The target was a STAS/SEC14 domain-containing protein from unclassified Acidobacteriota.

Target sequence: MPATYEIDKQRRLVITTGLGRITLANALEHQEKLRKDPDFDPSFSQIMDLTRITEFALEANDIRRLAQGTIFSRESRRAIIASSDLVYGFGRMFEILREIAGENGIRVFRDLDEALDWILPKSTSA

Starting minibinder sequence: SLEKYIEELKEAVESAKKLLEEVKKTGESASKTEKYRILLGYYYAYAYVYEKKGKKNEEFKKLFEEFKKLIEELQ

The predicted pose of the binder on its target:
């Protein structure tokens, strides 16, 4: 199974873990599983942890296809966690394509804690 | 913002120049490198930016045309 996920309803967060070889087909399959999951809400945010993959088989056209469709709402924050420069670069491509479409809720990070700080609501002392 | 793309495109241009110098020194094909694949990803993204909004910004246009030539030379 090249991708697994958990839905944390309390934090309104989907945690996706990429494993093995990531292809367009399994990326689309993951999106479809999420869309059909009764616990999924389009307003939830997402962590896409790609630090454990063994192969990144997506090409530029694949990124364009993934960027055109979305099951998440405009309120969502979706963080890509990338350890390799290859995955980081394609993560930046995805971020740019979505930003051009008017969405600023996608960012690429190298550090999970930094991503969570961006995604999760800040506590307030007021 | 287009300003952010311009800054990133400047960095991509410098990275492409560095890779081209490495290729000239070693004689090895750039097209087999992970660095080239990364740059190609940025090329496709910025081509899309160019088509959708970048054509009318002279700084972006000049940088993108330079980047495109570097990518073509690296092929």
């Amino acid at each position: 199974m090249p991708a697994t996920y958990e839905i944390d309803k309390q934090r309104r967060l989907v945690i996706t873990t990429g494993l093995g070889r990531i292809t367009l087909a399994n990326a689309l399959e993951h999106q479809e599983k999420l869309r059909k999951d009764p616990d999924f809400d389009p307003s939830f945010s997402q962590i896409m942890d790609l630090t454990r993959i063994t192969e990144f088989a997506l090409e530029a056209n694949d990124i364009r296809r993934l960027a055109q469709g979305t099951i998440f709402s405009r309120e969502s924050r979706r963080a890509i966690i990338a350890s390799s420069d290859l995955v980081y670069g394609f993560g930046r491509m995805f971020e740019i394509l979505r930003e051009i479409a008017g969405e600023n809720g996608i960012r690429v990070f190298r550090d999970l804690d930094e991503a969570l700080d961006w995604i999760l609501p800040k506590s307030t002392s007021a | 913002s287009l300003e952010k793309y311009i800054e990133e495109l400047k960095e991509a241009v410098e990275s492409a120049k560095k890779l081209l110098e490495e290729v000239k020194k070693t004689g090895e094909s750039a097209s087999k490198t992970e660095k080239y694949r990364i740059l190609l990803g940025y090329y496709y993204a910025y081509a899309y930016v160019y088509e959708k909004k970048g054509k009318k910004n002279e700084e972006f246009k000049k940088l993108f045309e330079e980047f495109k030539k570097l990518i073509e030379e690296l092929q």

All structures and binding outcomes here were predicted by computation, not measured.

Against the target, the binder variant Glu34→Leu/Arg37→Gln/Lys56→Glu was predicted to perform worse than the starting design, which remained the parent. Binder Arg37 had hydrogen-bonded to the backbone of target Phe56 and Leu58, formed a salt bridge with target Glu59 and, like binder Glu34, rested against target Leu86. Binder Lys56 had no lasting contact. The candidate could not be placed reliably, plausibly because glutamine lacks arginine's reach and charge.

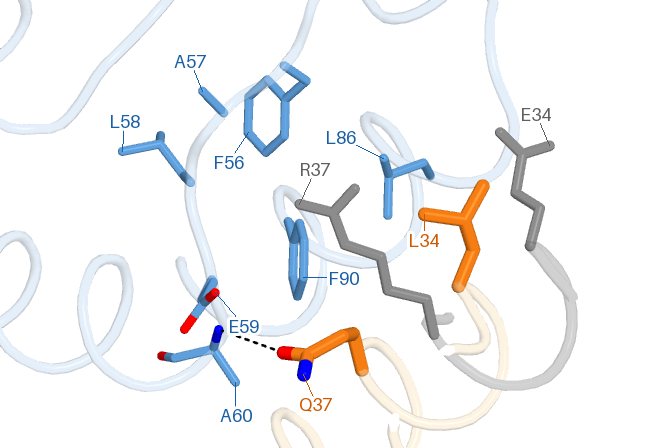
Arg37→Gln and Glu34→Leu, with old side chains in gray, new ones in orange and target residues, including Phe56, Leu58, Glu59 and Leu86, in blue. Throughout, dashed lines are the polar contacts of just the one model drawn; the text goes by what most predictions agree on, which may be fewer bonds.

Tyr44→Ile was computed to be affinity-enhancing and was carried forward. On the binder's second helix, tyrosine had leaned on target Ala60, whereas isoleucine met target Met93. A compact, branched hydrocarbon probably fitted against the nonpolar methionine better than the long phenol did.

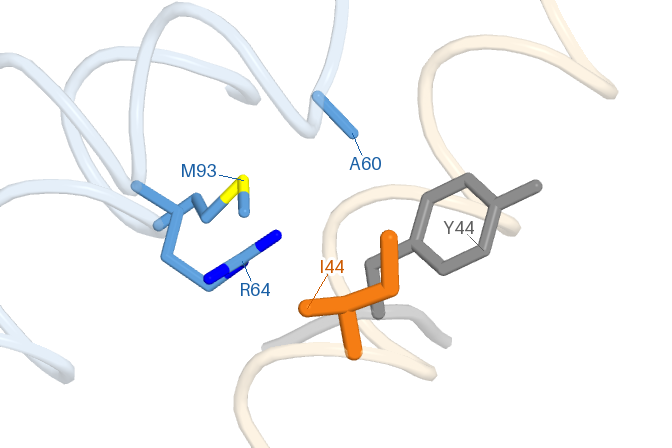
Tyr44→Ile beside target Ala60, Arg64 and Met93.

The Tyr36→Phe candidate was predicted to bind about as well as the parent and was not kept. Neither ring made sustained contact with the target, so the deleted hydroxyl apparently had little to do at the interface.

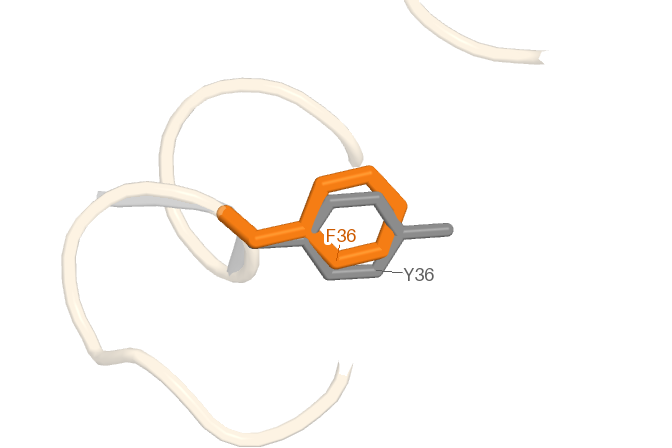
Tyr36→Phe, with no target residue near enough to draw.

With Glu11→Lys/Ile44→Tyr/Tyr46→Phe installed, the design was expected to be an inferior binder and was dropped. Binder position 44 traded target Met93 for Ala60 and Arg64, position 46 loosened its hold on target Ile96, and position 11 stayed out of contact. Binder Lys4 exchanged its proximity to target Arg92 for a salt bridge with target Glu99, which did not compensate. Undoing the earlier gain at position 44 probably contributed.

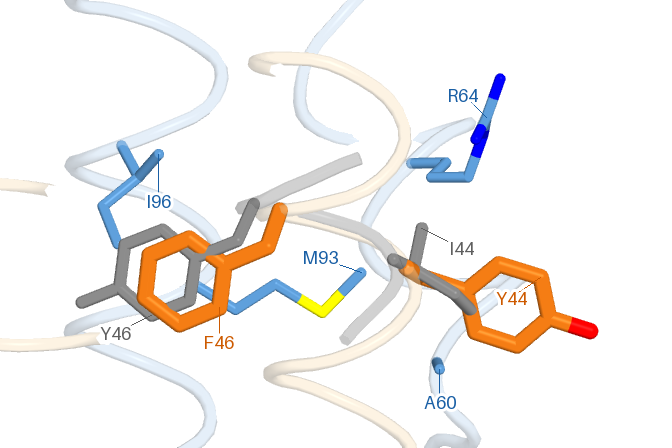
Ile44→Tyr and Tyr46→Phe with target Ala60, Arg64, Met93 and Ile96.

The Lys4→Gln/Ala45→Met/Lys52→Arg candidate was modelled as binding far less strongly than the parent, which was retained. Binder Ala45 had nestled against target Met93 and Ile96, binder Lys52 had touched target Ile100, and binder Lys4 had sat near the like-charged target Arg92. No dependable complex emerged. Methionine may have been too large for alanine's space, although its effect was not isolated.

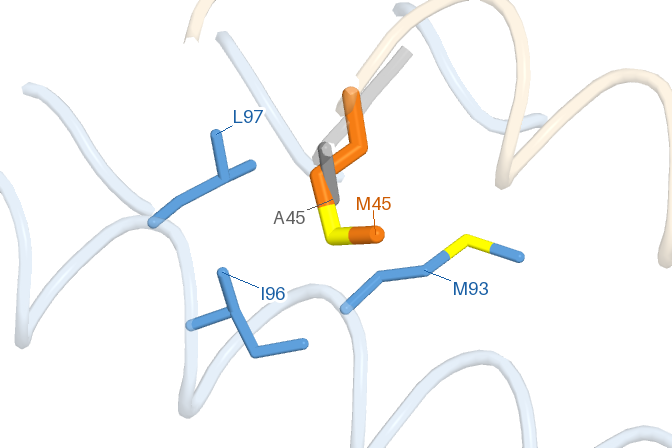
Ala45→Met with target Met93, Ile96 and Leu97.

Against the target, Ala45→Lys performed worse than the parent in the prediction and was discarded. The binder adopted a different orientation, in which Lys45 had no stable partner. A long, charged side chain presumably could not settle where alanine's methyl group had met the hydrophobic target residues Met93 and Ile96.

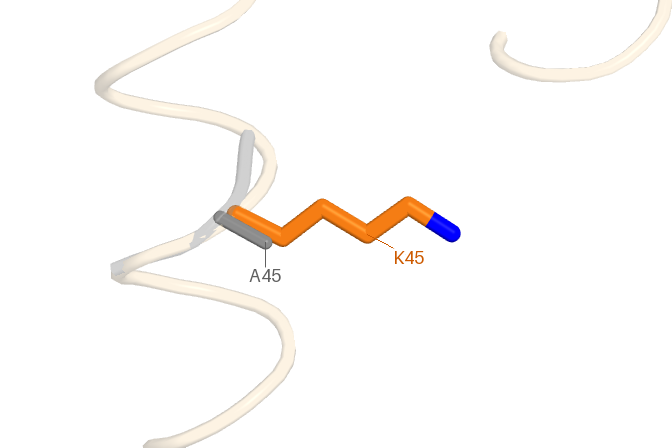
Ala45→Lys, with the old binder laid onto the new pose and no target residue near enough to draw.

Tyr48→Ala was predicted to enhance affinity, and this candidate became the parent. The tyrosine, on the binder's second helix, had lain against target Leu97, while alanine only grazed target Leu97 and Ile100. Binder Lys53 also lost its contact with target Ile100. These reduced contacts did not explain the gain, but they suggested that the ring was dispensable.

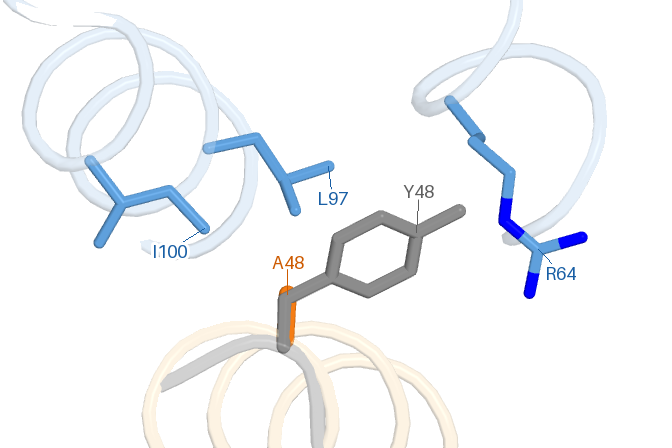
Tyr48→Ala near target Arg64, Leu97 and Ile100.

The Tyr42→Lys/Tyr46→Glu/Lys52→Trp candidate was computed to bind far worse and was set aside. Binder Tyr42 had pressed against target Arg92 and binder Tyr46 against target Ile96, and both contacts vanished. Lysine would tend to repel arginine, and glutamate is a poor partner for isoleucine, so either could have hurt. Binder Trp52 covered target Ile100 more fully than lysine had, without rescuing the design.

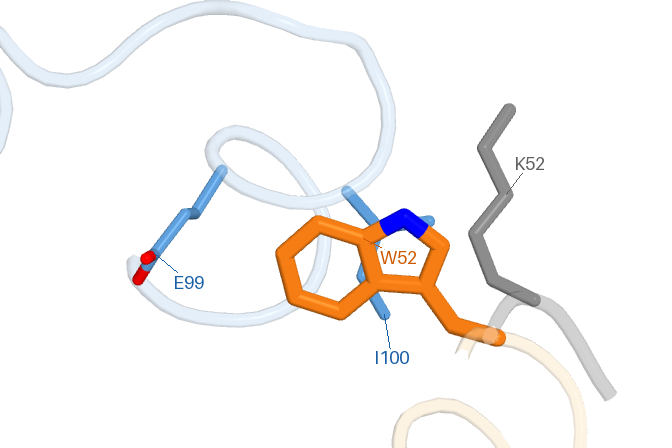
Lys52→Trp beside target Glu99 and Ile100.

With Tyr5→Asp/Ala45→His/Val49→Ile installed, the design was predicted to be a greatly inferior binder, and the parent stood. Tyr5, on the binder's first helix, had contacted target Ile96 and hydrogen-bonded to target Glu99, while binder Val49 had skimmed target Ile96 and Ile100. The candidate's placement was uncertain. Possible causes included an aspartate near the acidic Glu99 and a histidine crowding the target's Met93 and Ile96.

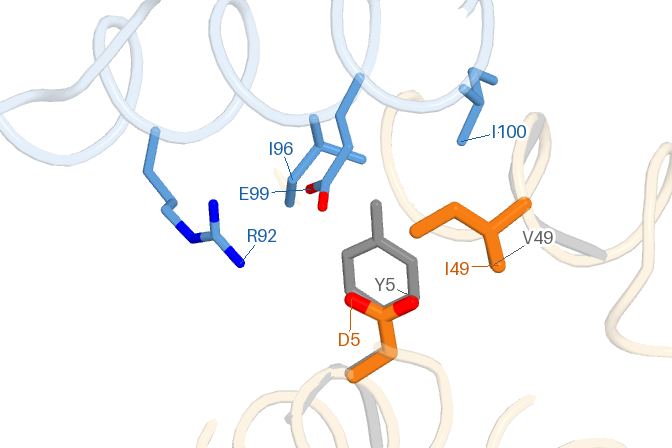
Tyr5→Asp and Val49→Ile, laid onto the earlier design's pose, with target Arg92, Ile96, Glu99 and Ile100.

For Lys4→Glu/Ile38→Leu/Tyr46→Glu, modelled binding was far weaker than the parent's, and nothing was kept. Binder Ile38 had rested on target Asp85 and Leu86, and binder Tyr46 on target Ile96, but the candidate found no convincing arrangement. Glutamate at binder position 4 should in principle have suited target Arg92. Any such benefit may have been outweighed by altered branching at position 38 or by the acid at position 46.

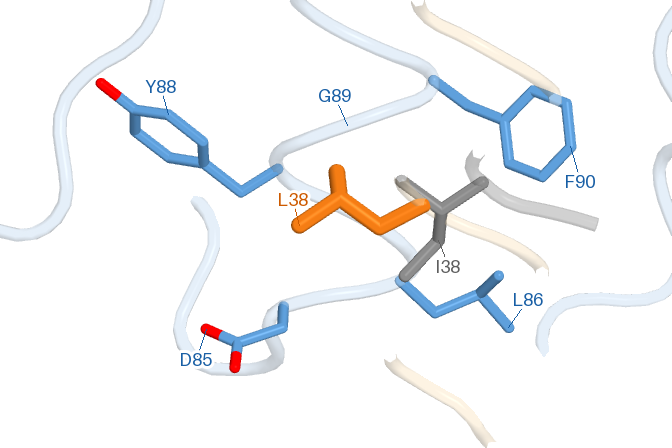
Ile38→Leu among target Asp85, Leu86, Tyr88, Gly89 and Phe90.

Against the target, Glu34→Asp/Tyr36→Phe/Gly54→Ala was predicted to outperform the parent, and all three substitutions were carried forward. The shorter acid at binder position 34 still touched target Leu86, while position 36 and loop position 54 remained without steady partners. Elsewhere, binder Arg37 gained contact with target Phe90, and binder Lys53 regained target Ile100. A subtle reseating may have helped, though no single substitution could be credited.

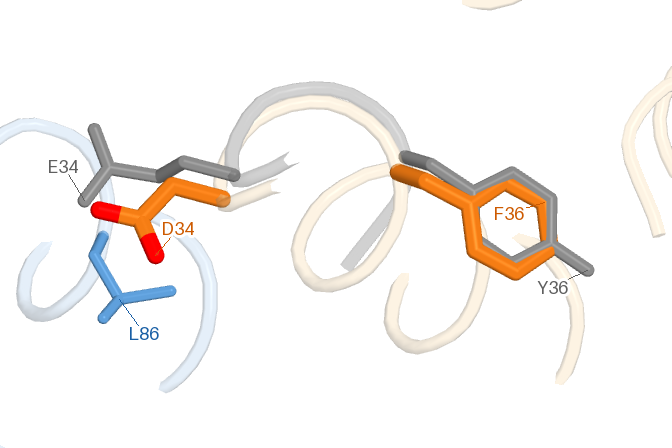
Glu34→Asp and Tyr36→Phe with target Leu86.

Lys4→Tyr was computed to be affinity-neutral and was not adopted. It removed a positive charge from the neighbourhood of target Arg92, which the new ring only brushed. The repulsion had apparently cost little.

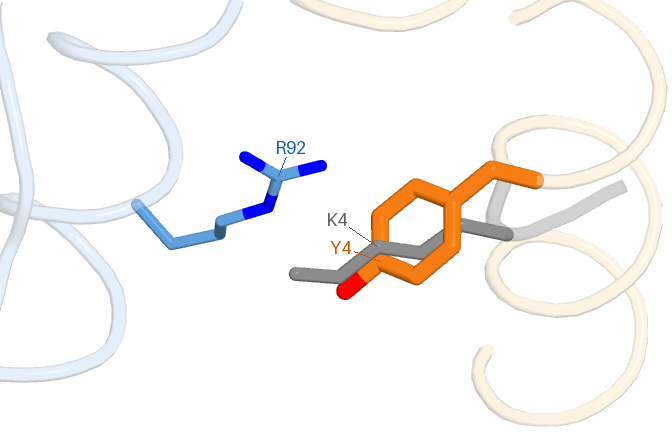
Lys4→Tyr beside target Arg92.

The Tyr5→Gln/Ala48→Tyr/Lys53→Arg candidate was expected to bind far worse, leaving the parent unchanged. Binder Gln5 hardly reached target Ile96 and Glu99, where tyrosine had supplied packing and a hydrogen bond. Other contacts grew: binder Tyr48 met target Arg64 and Leu97, binder Arg53 formed a salt bridge with target Glu99, and binder Arg37 and Lys52 added packing against target Glu59 and Ile100, respectively. The decline despite these additions pointed to Tyr5 as a likely anchor.

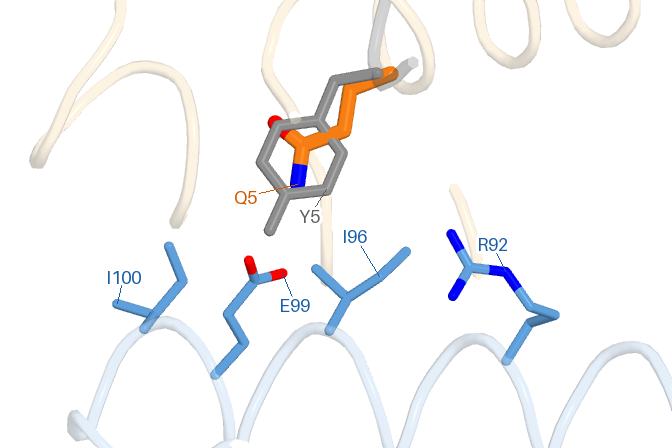
Tyr5→Gln with target Arg92, Ile96, Glu99 and Ile100.

With Arg37→Pro installed, the design was modelled as a far poorer binder and was rejected. Proline retained only the contact with target Phe90, losing the hydrogen bonds to the backbone of target Phe56 and Leu58, the salt bridge to Glu59 and the packing against Leu86. This single substitution argued that arginine's grip on the target loop mattered, although proline may also have distorted the binder's second helix.

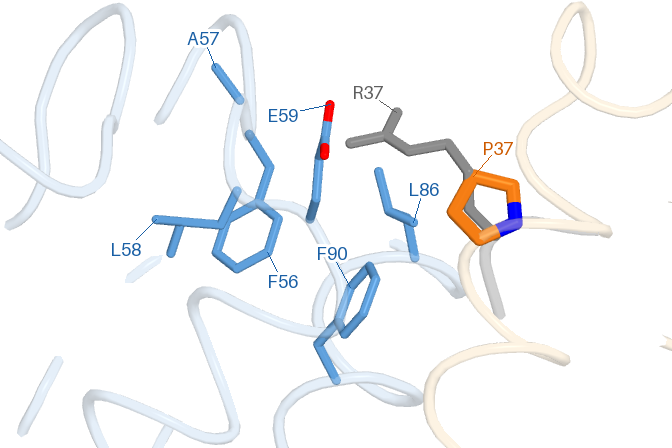
Arg37→Pro with target Phe56, Leu58, Glu59, Leu86 and Phe90.

The Tyr46→Phe/Ala48→Tyr/Lys53→Tyr candidate was predicted to bind about as strongly as the parent and did not replace it. Binder Phe46 maintained the contact with target Ile96, suggesting that the ring mattered more than its hydroxyl. Binder Tyr48 spread over target Arg64, Leu97 and Ile100, while binder position 53 nearly lost that isoleucine. These changes may have been individually minor or may have cancelled out.

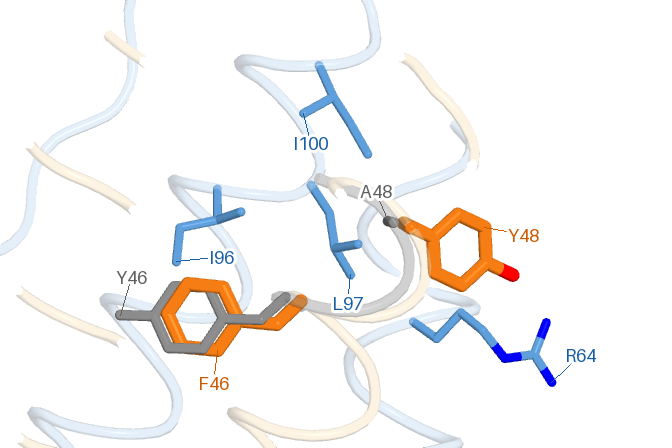
Ala48→Tyr and Tyr46→Phe with target Arg64, Ile96, Leu97 and Ile100.

Against the target, Leu40→Tyr/Tyr42→Gln/Lys53→Ile performed better in the prediction and became the parent. Binder Tyr40 reached target Ala60, where leucine had made no lasting contact, and binder Ile44 gave up a contact it had by then made with that alanine. Binder positions 42 and 53 let go of target Arg92 and Ile100, respectively, while binder Lys52 settled onto Ile100. The new ring's longer reach may have helped, but its share was not separable.

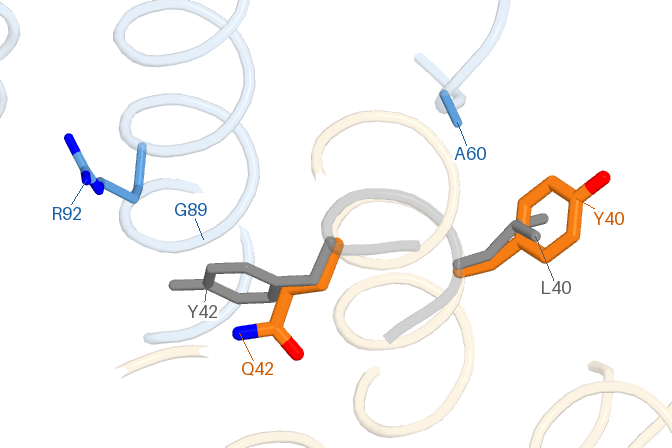
Tyr42→Gln and Leu40→Tyr with target Ala60, Gly89 and Arg92.

Tyr5→Phe/Glu8→Leu/Lys52→Gly was computed to be sharply affinity-reducing and was not kept. No trustworthy binding geometry was obtained, so the causes could only be inferred. Binder Phe5 lacked the hydroxyl for bonding to target Glu99, binder Leu8 could not preserve glutamate's salt bridge with target Arg92, and binder Gly52 had no side chain to lay against target Ile100.

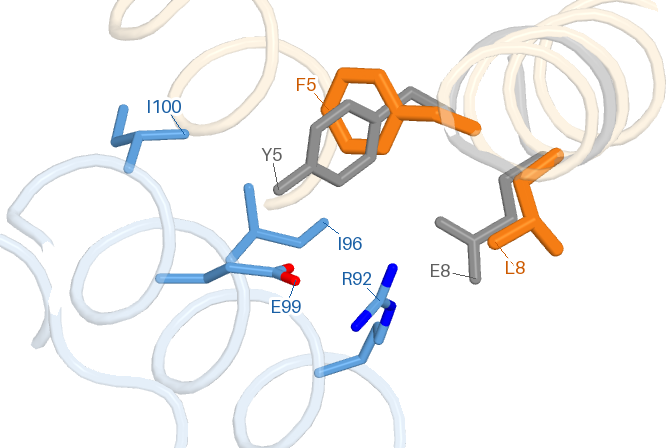
Tyr5→Phe and Glu8→Leu, laid onto the earlier design's pose, with target Arg92, Ile96, Glu99 and Ile100.

The best design overall carried Glu34→Asp/Tyr36→Phe/Leu40→Tyr/Tyr42→Gln/Tyr44→Ile/Tyr48→Ala/Lys53→Ile/Gly54→Ala. It was predicted to bind far better than the starting design, with a confidently modelled interface.

Final sequence: SLEKYIEELKEAVESAKKLLEEVKKTGESASKTDKFRILYGQYIAYAAVYEKIAKKNEEFKKLFEEFKKLIEELQ

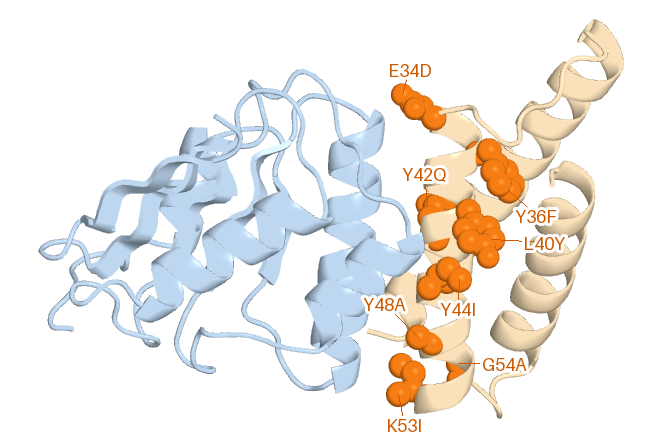
The whole final complex, with the target in pale blue, the binder in pale orange and side chains that differ from the start as orange spheres.

The predictions favored a binder that covered the target's hydrophobic Met93, Ile96 and Ile100 with well-sized side chains: isoleucine at binder position 44, a small alanine at 45, an aromatic ring at 46 and tyrosine at 5, which also bonded to target Glu99. They favored keeping binder Arg37 against the target loop from Phe56 to Glu59. In the best design, binder Glu8 paired with target Arg92, binder Asp34 and Ile38 met target Leu86, binder Tyr40 met target Ala60 and binder Lys52 met target Ile100, though none of these was tested alone. Binder positions 4 and 36 tolerated substitution, and positions 42 and 48 did not need a ring. The predictions disfavored proline at 37, tyrosine at 44 and lysine at 45. On the weaker evidence of combined substitutions, they also disfavored other bulky residues at 45, an acid at 46 and the loss of Tyr5.